# Nanobody mutations at a helical face of ribosomal protein uS15

This site on the small ribosomal subunit protein uS15 of *Thermomicrobium roseum* posed a problem of mixed chemistry. Its helices placed leucine, isoleucine and alanine among charged and polar side chains, so a binder had to cover nonpolar surface without stranding groups that need water or hydrogen bonds. All structures and outcomes here were predicted computationally and, though plausible, remain unverified.

Target sequence: MALYKAQKAAIIEQFRQHENDTGSTEVQVALLTERINILTEHLREHKHDYHSRRGLMKLVGQRRRLLRYLKRTDAQRYQALIQRLGLRG

Starting nanobody (VHH): QWQLVESGGGLVQAGGSLRLSCTASGFSIKSYILGWYRQTAGNEREWVALISAWGITLYADSVKGRFTISRDNAKNTVYLQMNSLKPEDTAVYYCTAQGIRGPQDYGDAYWGQGTPVTVSS

The two are predicted to dock like this:
């Protein structure tokens, strides 16, 4: 199994809402957060990588939209998720 | 010049423990997914464990509950604590580090040269 596929599986397993969940809002936000964190650290070392910076902004926007949706539809799940991920509400 | 160097392998009796270390040079592991694979003669490399840049861990079913992966970003090192070792854990163990290069891209993986582990009856 390729390491990135195993990583995706690990995030899905840890954040799934039920045994067969591979795409809930929590899973999607967790997957985005891992990629955002990695790209953020990458850009500290590679300040002129404008392609990756644009990609990072796109991921941040996507995560923001999902979090706004979750907050609107299930505030309790939203609060649990942002606490678990170390995000701000 | 990047490099991953494994250490801690050796001969141990069944039921024993070993701690593998893998230290990176030439790059920082901080932004990398880290993992351990193992290989027995005549077989493909088998995934054993991973730890994400964020600290999320996952284990192959065959080692779950017995092995623990950890990372120390300050020492640029990833560890595999192997407890309750069995003869079927005998293999060459490889560490690997994989970064991502964009929102949908994965970068090249770095691999160590491997450290042999033999578990005797």
């Amino acid at each position: 199994m390729a390491l990135y596929k195993a990583q995706k599986a690990a995030i899905i397993e840890q954040f799934r809402q039920h045994e067969n969940d591979t795409g809930s809002t929590e899973v999607q936000v967790a997957l985005l957060t891992e990629r955002i964190n990695i790209l953020t650290e990458h850009l500290r070392e590679h300040k002129h990588d404008y392609h990756s910076r644009r990609g990072l902004m796109k991921l941040v926007g996507q995560r923001r939209r999902l979090l706004r949706y979750l907050k609107r539809t299930d505030a309790q799940r939203y609060q649990a998720l942002i606490q678990r991920l170390g995000l701000r509400g | 010049q990047w490099q991953l160097v494994e250490s801690g392998g050796g001969l141990v009796q069944a039921g024993g423990s070993l701690r593998l270390s893998c230290t990176a040079s030439g790059f920082s592991i901080k932004s990398y997914i880290l993992g351990w694979y193992r290989q027995t003669a005549g077989n493909e490399r088998e995934w054993v464990a991973l730890i994400s840049a964020w600290g999320i861990t996952l284990y192959a079913d065959s080692v779950k509950g017995r092995f623990t992966i950890s990372r120390d970003n300050a020492k640029n090192t990833v560890y595999l604590q192997m407890n309750s070792l069995k003869p079927e854990d005998t293999a060459v163990y490889y560490c690997t580090a994989q970064g991502i290069r964009g929102p949908q891209d994965y970068g090249d993986a770095y691999w160590g040269q491997g450290t042999p582990v033999t578990v005797s009856s």

Each step was compared with the parent, the best design up to that point. Numbering is sequential along each chain, and all mutations are in the binder.

## Step 1: A53V+Q98L+Q104Y

A53V+Q98L+Q104Y was predicted to improve binding and became the parent. In CDR2, V53 stayed against target I38. In CDR3, L98 kept target L3 and exchanged a hydrogen bond to the backbone of target Y4 for packing against that residue, while Y104 reached target L59. Added nonpolar contact may have helped, although no mutation was tested alone here.

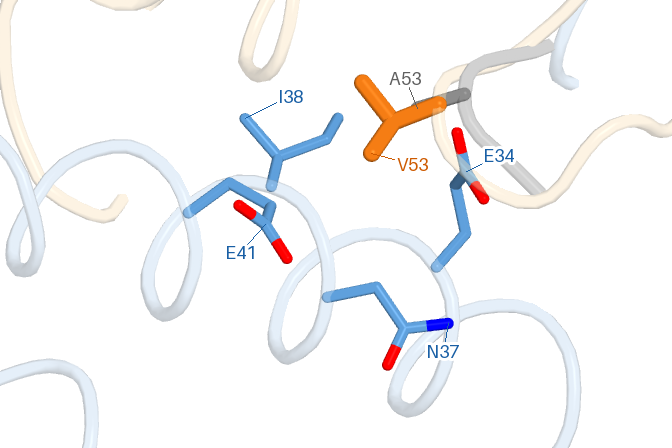
A53V near target E34, N37 and I38, with the old side chain gray, the new one orange and target residues blue. Throughout, dashed lines are the polar contacts of just the one model drawn; the discussion ignores those that don't recur across predictions.

## Step 2: S31E

With S31E, computed binding went down sharply. The CDR1 serine had rested against target E41 and H42, and the variant had no reliable placement. A longer, acidic side chain probably met crowding or repulsion near target E41.

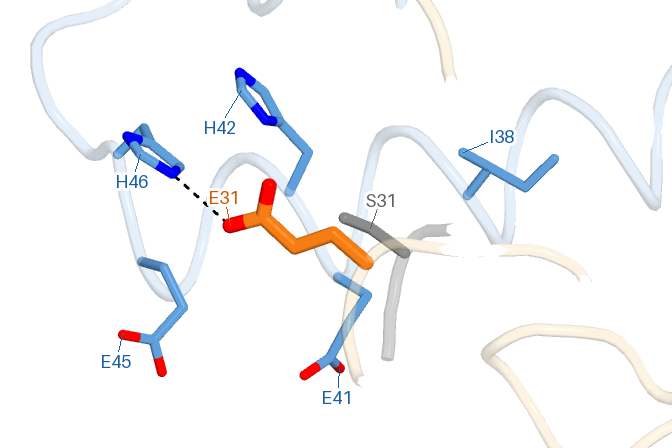
S31E beside target E41, H42 and E45.

## Step 3: W54S

W54S outperformed the parent in silico and was carried forward. The CDR2 tryptophan had covered target F15, T33, E34 and L85, whereas serine hydrogen-bonded to target E34 through both backbone and side chain. Satisfying that carboxylate apparently mattered more than broad aromatic coverage.

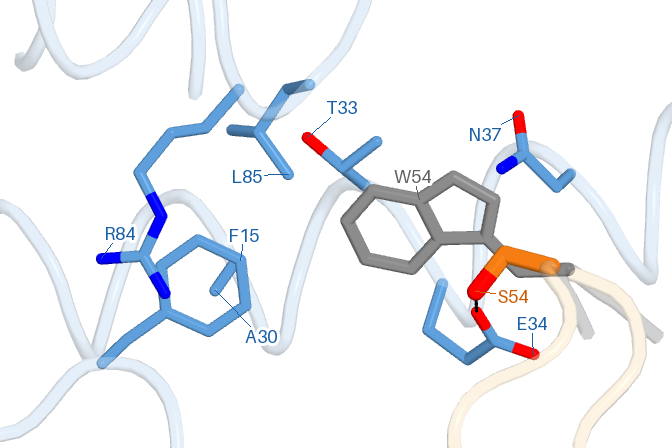
W54S with target F15, T33, E34 and L85.

## Step 4: S52Y

S52Y brought a large predicted loss. Binder S52, in CDR2, had touched target Q7 and hydrogen-bonded to target E34. No dependable complex emerged with tyrosine, whose ring likely could not fit there.

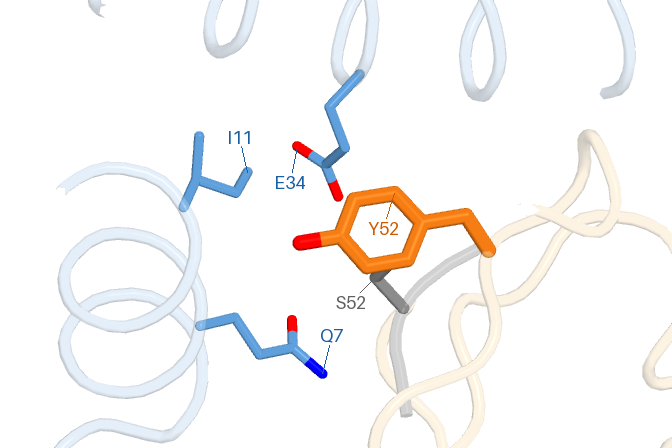
S52Y among target Q7, I11 and E34.

## Step 5: S52K

S52K was predicted to impair binding severely, leaving the binding mode uncertain. Although lysine could in principle pair with target E34, both replacements suggested that this position needed serine's small size and short hydrogen-bonding reach.

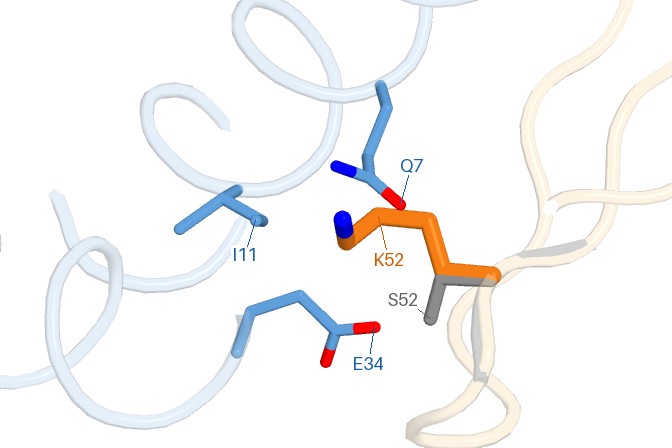
S52K laid onto the parent's pose near target Q7, I11 and E34.

## Step 6: P103F

P103F underperformed by a wide margin in silico. The CDR3 proline had nestled against target L39, H51, S52 and G55. Phenylalanine left target H51 and S52, reached target L59 and made a backbone hydrogen bond to target R35. Binder Y104 and Y106 lost contacts, suggesting that the ring rearranged the loop.

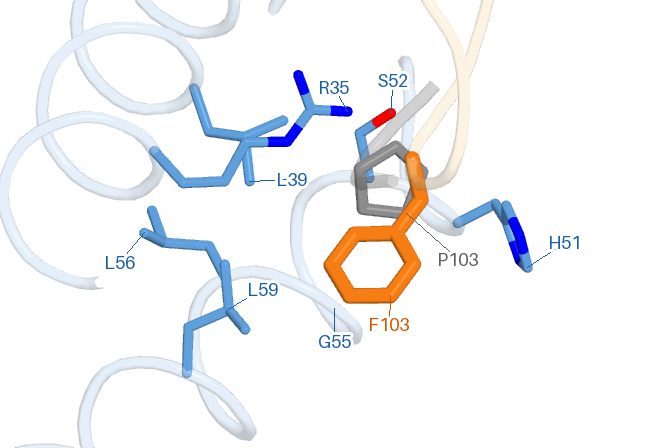
P103F with target R35, L39, G55 and L59.

## Step 7: K30D+S31N+T96Y

Computed binding went down steeply with K30D+S31N+T96Y. Binder K30 and T96 had only grazed target E41 and L3, respectively, while binder S31 lay against target E41 and H42. The variant could not be placed reliably, and the effects of charge and bulk were inseparable.

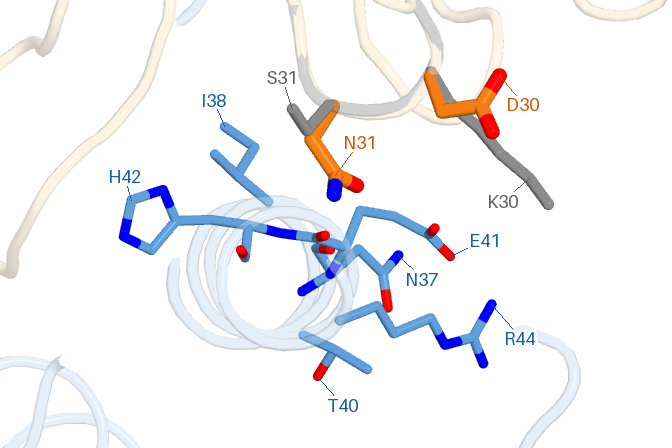
K30D+S31N laid onto the parent's pose beside target E41, H42 and R44.

## Step 8: S28K+S52K+G102W

S28K+S52K+G102W gave a large predicted loss and no trustworthy structure. Binder S28 in CDR1 and G102 in CDR3 had made only marginal contact. S52K, already damaging alone, could have sufficed, so little followed about its companions.

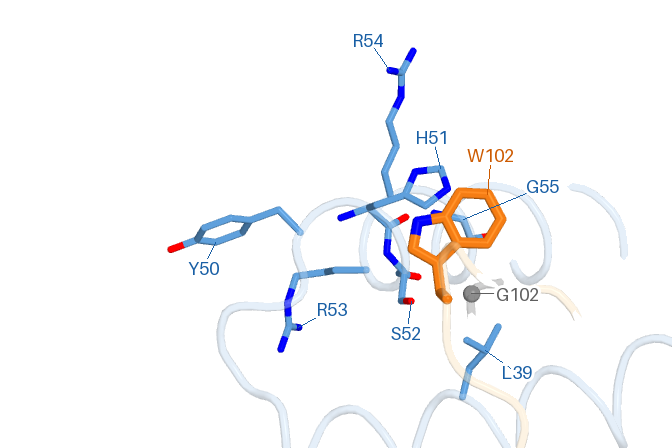
G102W laid onto the parent's pose near target L39, H51 and S52.

## Step 9: I33F

I33F was predicted to impair binding greatly. This CDR1 isoleucine had packed against target L3 and Q7. Phenylalanine preserved hydrophobicity but yielded no well-defined complex, which pointed to a limit on size or shape.

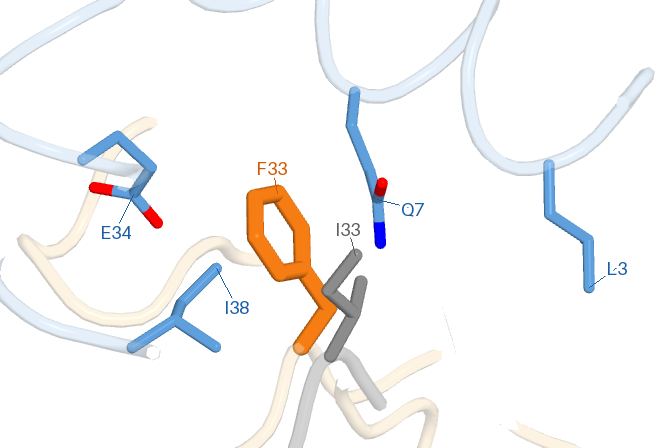
I33F among target L3, Q7, E34 and I38.

## Step 10: V53A

The reversion V53A strongly underperformed in silico, with no secure placement. Valine had contacted target N37 and I38 while its backbone bonded to target E34. Its extra methyl groups seemed important in this parent, although the starting design had accommodated alanine.

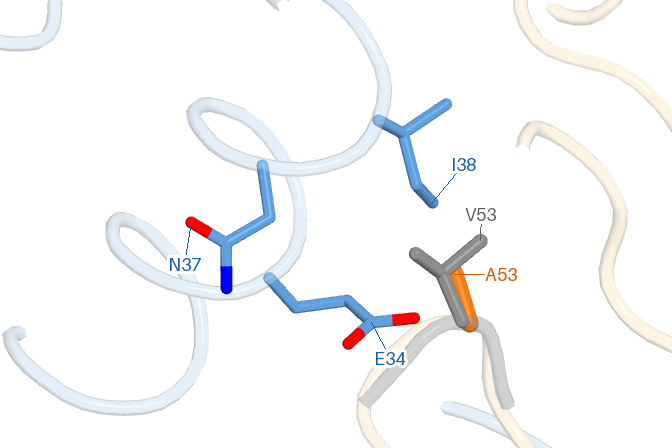
V53A against target E34, N37 and I38.

## Step 11: S31Y

S31Y sent computed binding far down and left the complex unresolved. Since neutral tyrosine, like glutamate, fared poorly, restricted space beside target E41 and H42 was a likelier shared cause than charge.

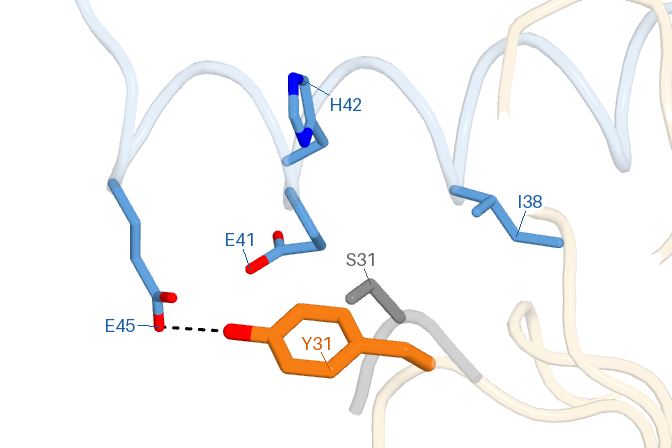
S31Y beside target I38, E41 and H42.

## Step 12: L50V

L50V produced a predicted gain and became the parent. The shorter CDR2 side chain retained target A6 and Q7 and added target L3. Binder I56 also gained contact with target I11, and binder T96 with target L3, as though valine let the surfaces settle closer.

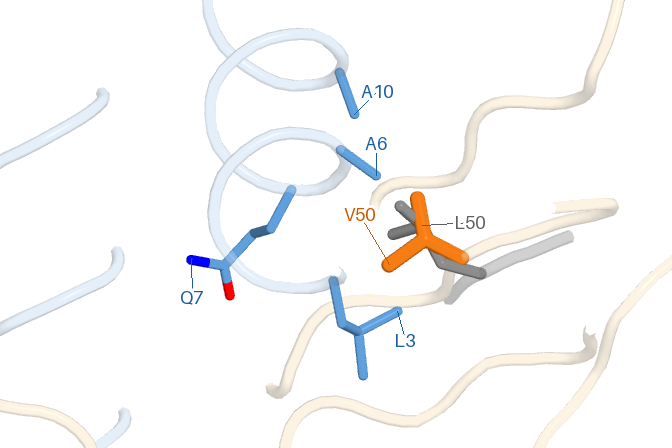
L50V with target L3, A6 and Q7.

## Step 13: I33S

I33S underperformed the parent in silico. Serine kept target Q7 but lost target L3, and binder S52 no longer packed against target Q7 or E34. Together with I33F, this suggested a need for a medium-sized aliphatic side chain.

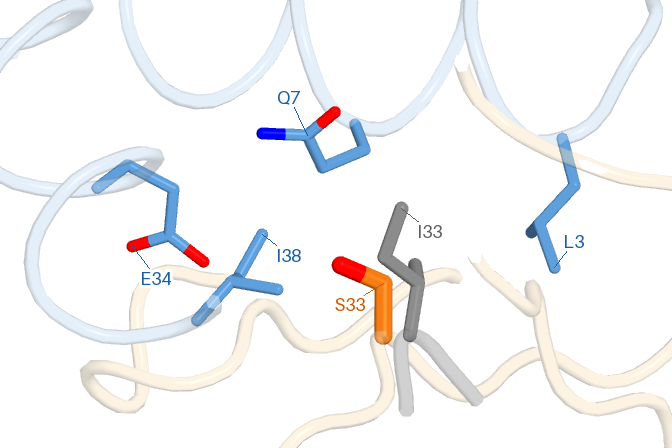
I33S near target L3, Q7 and E34.

## Step 14: I33Y+P103L+D105Y

A large predicted loss followed I33Y+P103L+D105Y, with no credible binding geometry. Binder D105 had scarcely reached target R35, but the other mutations altered packed positions where phenylalanine had already been costly. Either might have been responsible, though none of the three was isolated.

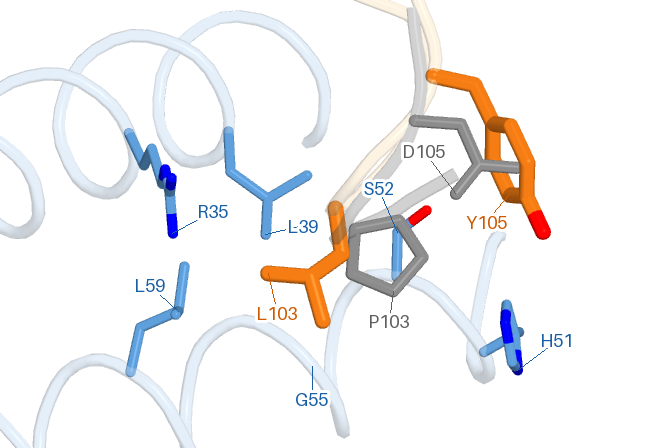
P103L+D105Y with target R35, L39, H51 and L59.

## Step 15: G102F

G102F was predicted to impair binding markedly. Glycine had only brushed target R35 and S52. Phenylalanine reached target H51, but binder P103 lost target L39 and binder Y104 lost target L59. Glycine may have permitted the loop shape that seated these neighbors.

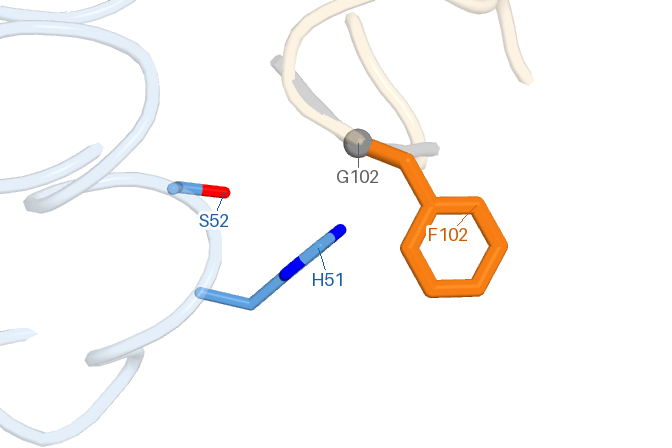
G102F beside target H51 and S52.

## Step 16: Y106R

Computed binding went down greatly with Y106R. Arginine still contacted target Y4 but lacked the CDR3 tyrosine's hydrogen bond to target Q7. Binder I100 lost target H42 and binder P103 lost target L39, suggesting that tyrosine helped position the loop.

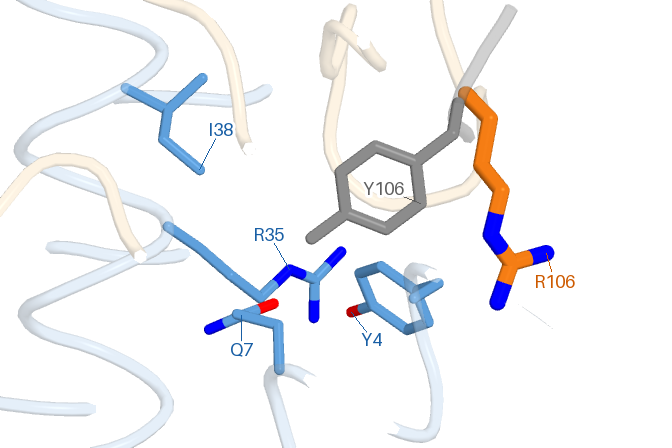
Y106R with target Y4, Q7 and R35.

## Step 17: S28K+I100N+P103Q

S28K+I100N+P103Q underperformed badly in silico. Binder K28 found no stable partner, position 100 shifted from target L39 and H42 to I38, and binder Q103 only skimmed target H51 and S52. The hydrogen bond from binder S52 to target E34 also disappeared. Making two nonpolar CDR3 residues polar plausibly contributed.

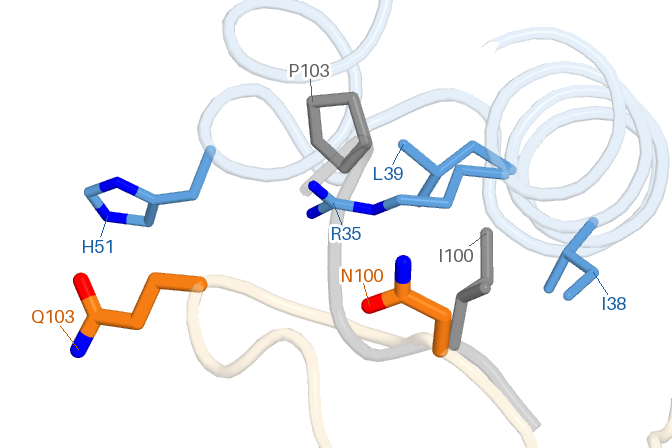
I100N+P103Q near target I38, L39 and H51, with the parent laid onto the variant's pose.

## Step 18: P103E

P103E gave a predicted loss. Glutamate abandoned proline's contacts for target K58 and L59, hydrogen-bonding to target Q62 and, through its backbone, to target R35. These new partners apparently did not compensate, and binder Y104 again lost target L59.

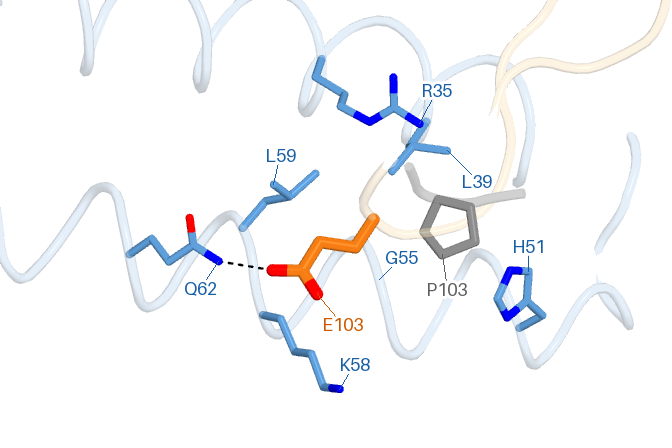
P103E with target R35, K58, L59 and Q62.

## Step 19: K30N+I56D+L58I

K30N+I56D+L58I was predicted to impair binding severely and gave no convincing complex. Binder K30 had been peripheral, whereas in CDR2, I56 had covered target A10, I11 and Q14, and binder L58 had covered target A9 and A10. Aspartate on this largely nonpolar patch was a plausible but unisolated cause.

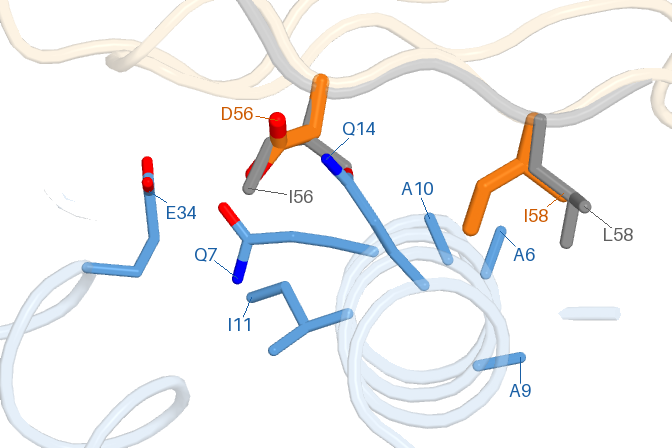
I56D+L58I laid onto the parent's pose near target A9, A10, I11 and Q14.

## A53V+Q98L+Q104Y+W54S+L50V

The best design combined steps 1, 3 and 12 and far outperformed the starting nanobody in silico.

Final sequence: QWQLVESGGGLVQAGGSLRLSCTASGFSIKSYILGWYRQTAGNEREWVAVISVSGITLYADSVKGRFTISRDNAKNTVYLQMNSLKPEDTAVYYCTALGIRGPYDYGDAYWGQGTPVTVSS

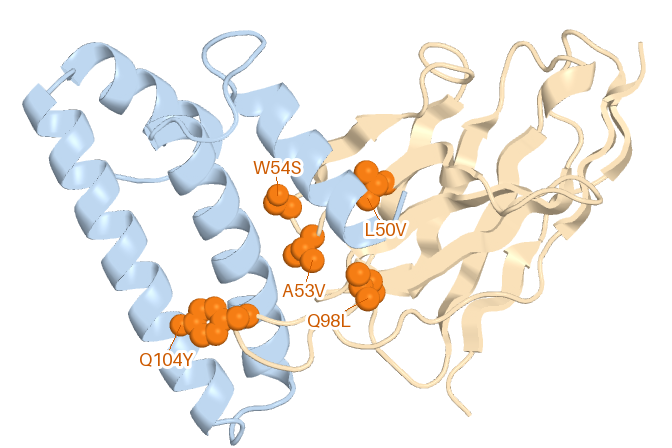
The final complex, with the target pale blue, the binder pale orange and side chains differing from the start as orange spheres.

## What the predictions favored

The predictions favored aliphatic side chains along the target's N-terminal helix, supplied by binder I33, V50, I56, L58 and L98, with support from framework Y37 and W47. Target E34 was best served by a compact CDR2, with hydrogen-bonding serines at 52 and 54 flanking a valine that packed against target N37 and I38. In CDR3, the preferred arrangement kept G102 and P103, with binder I100 against target L39 and H42, binder Y104 against target L59, and binder Y106 hydrogen-bonded to target Q7.

The predictions argued against enlarging binder positions 31, 33, 52 and 102, shrinking 33 or 53, replacing P103, or putting arginine at 106. Overall, they favored close fit and well-placed hydrogen bonds over added bulk or charge.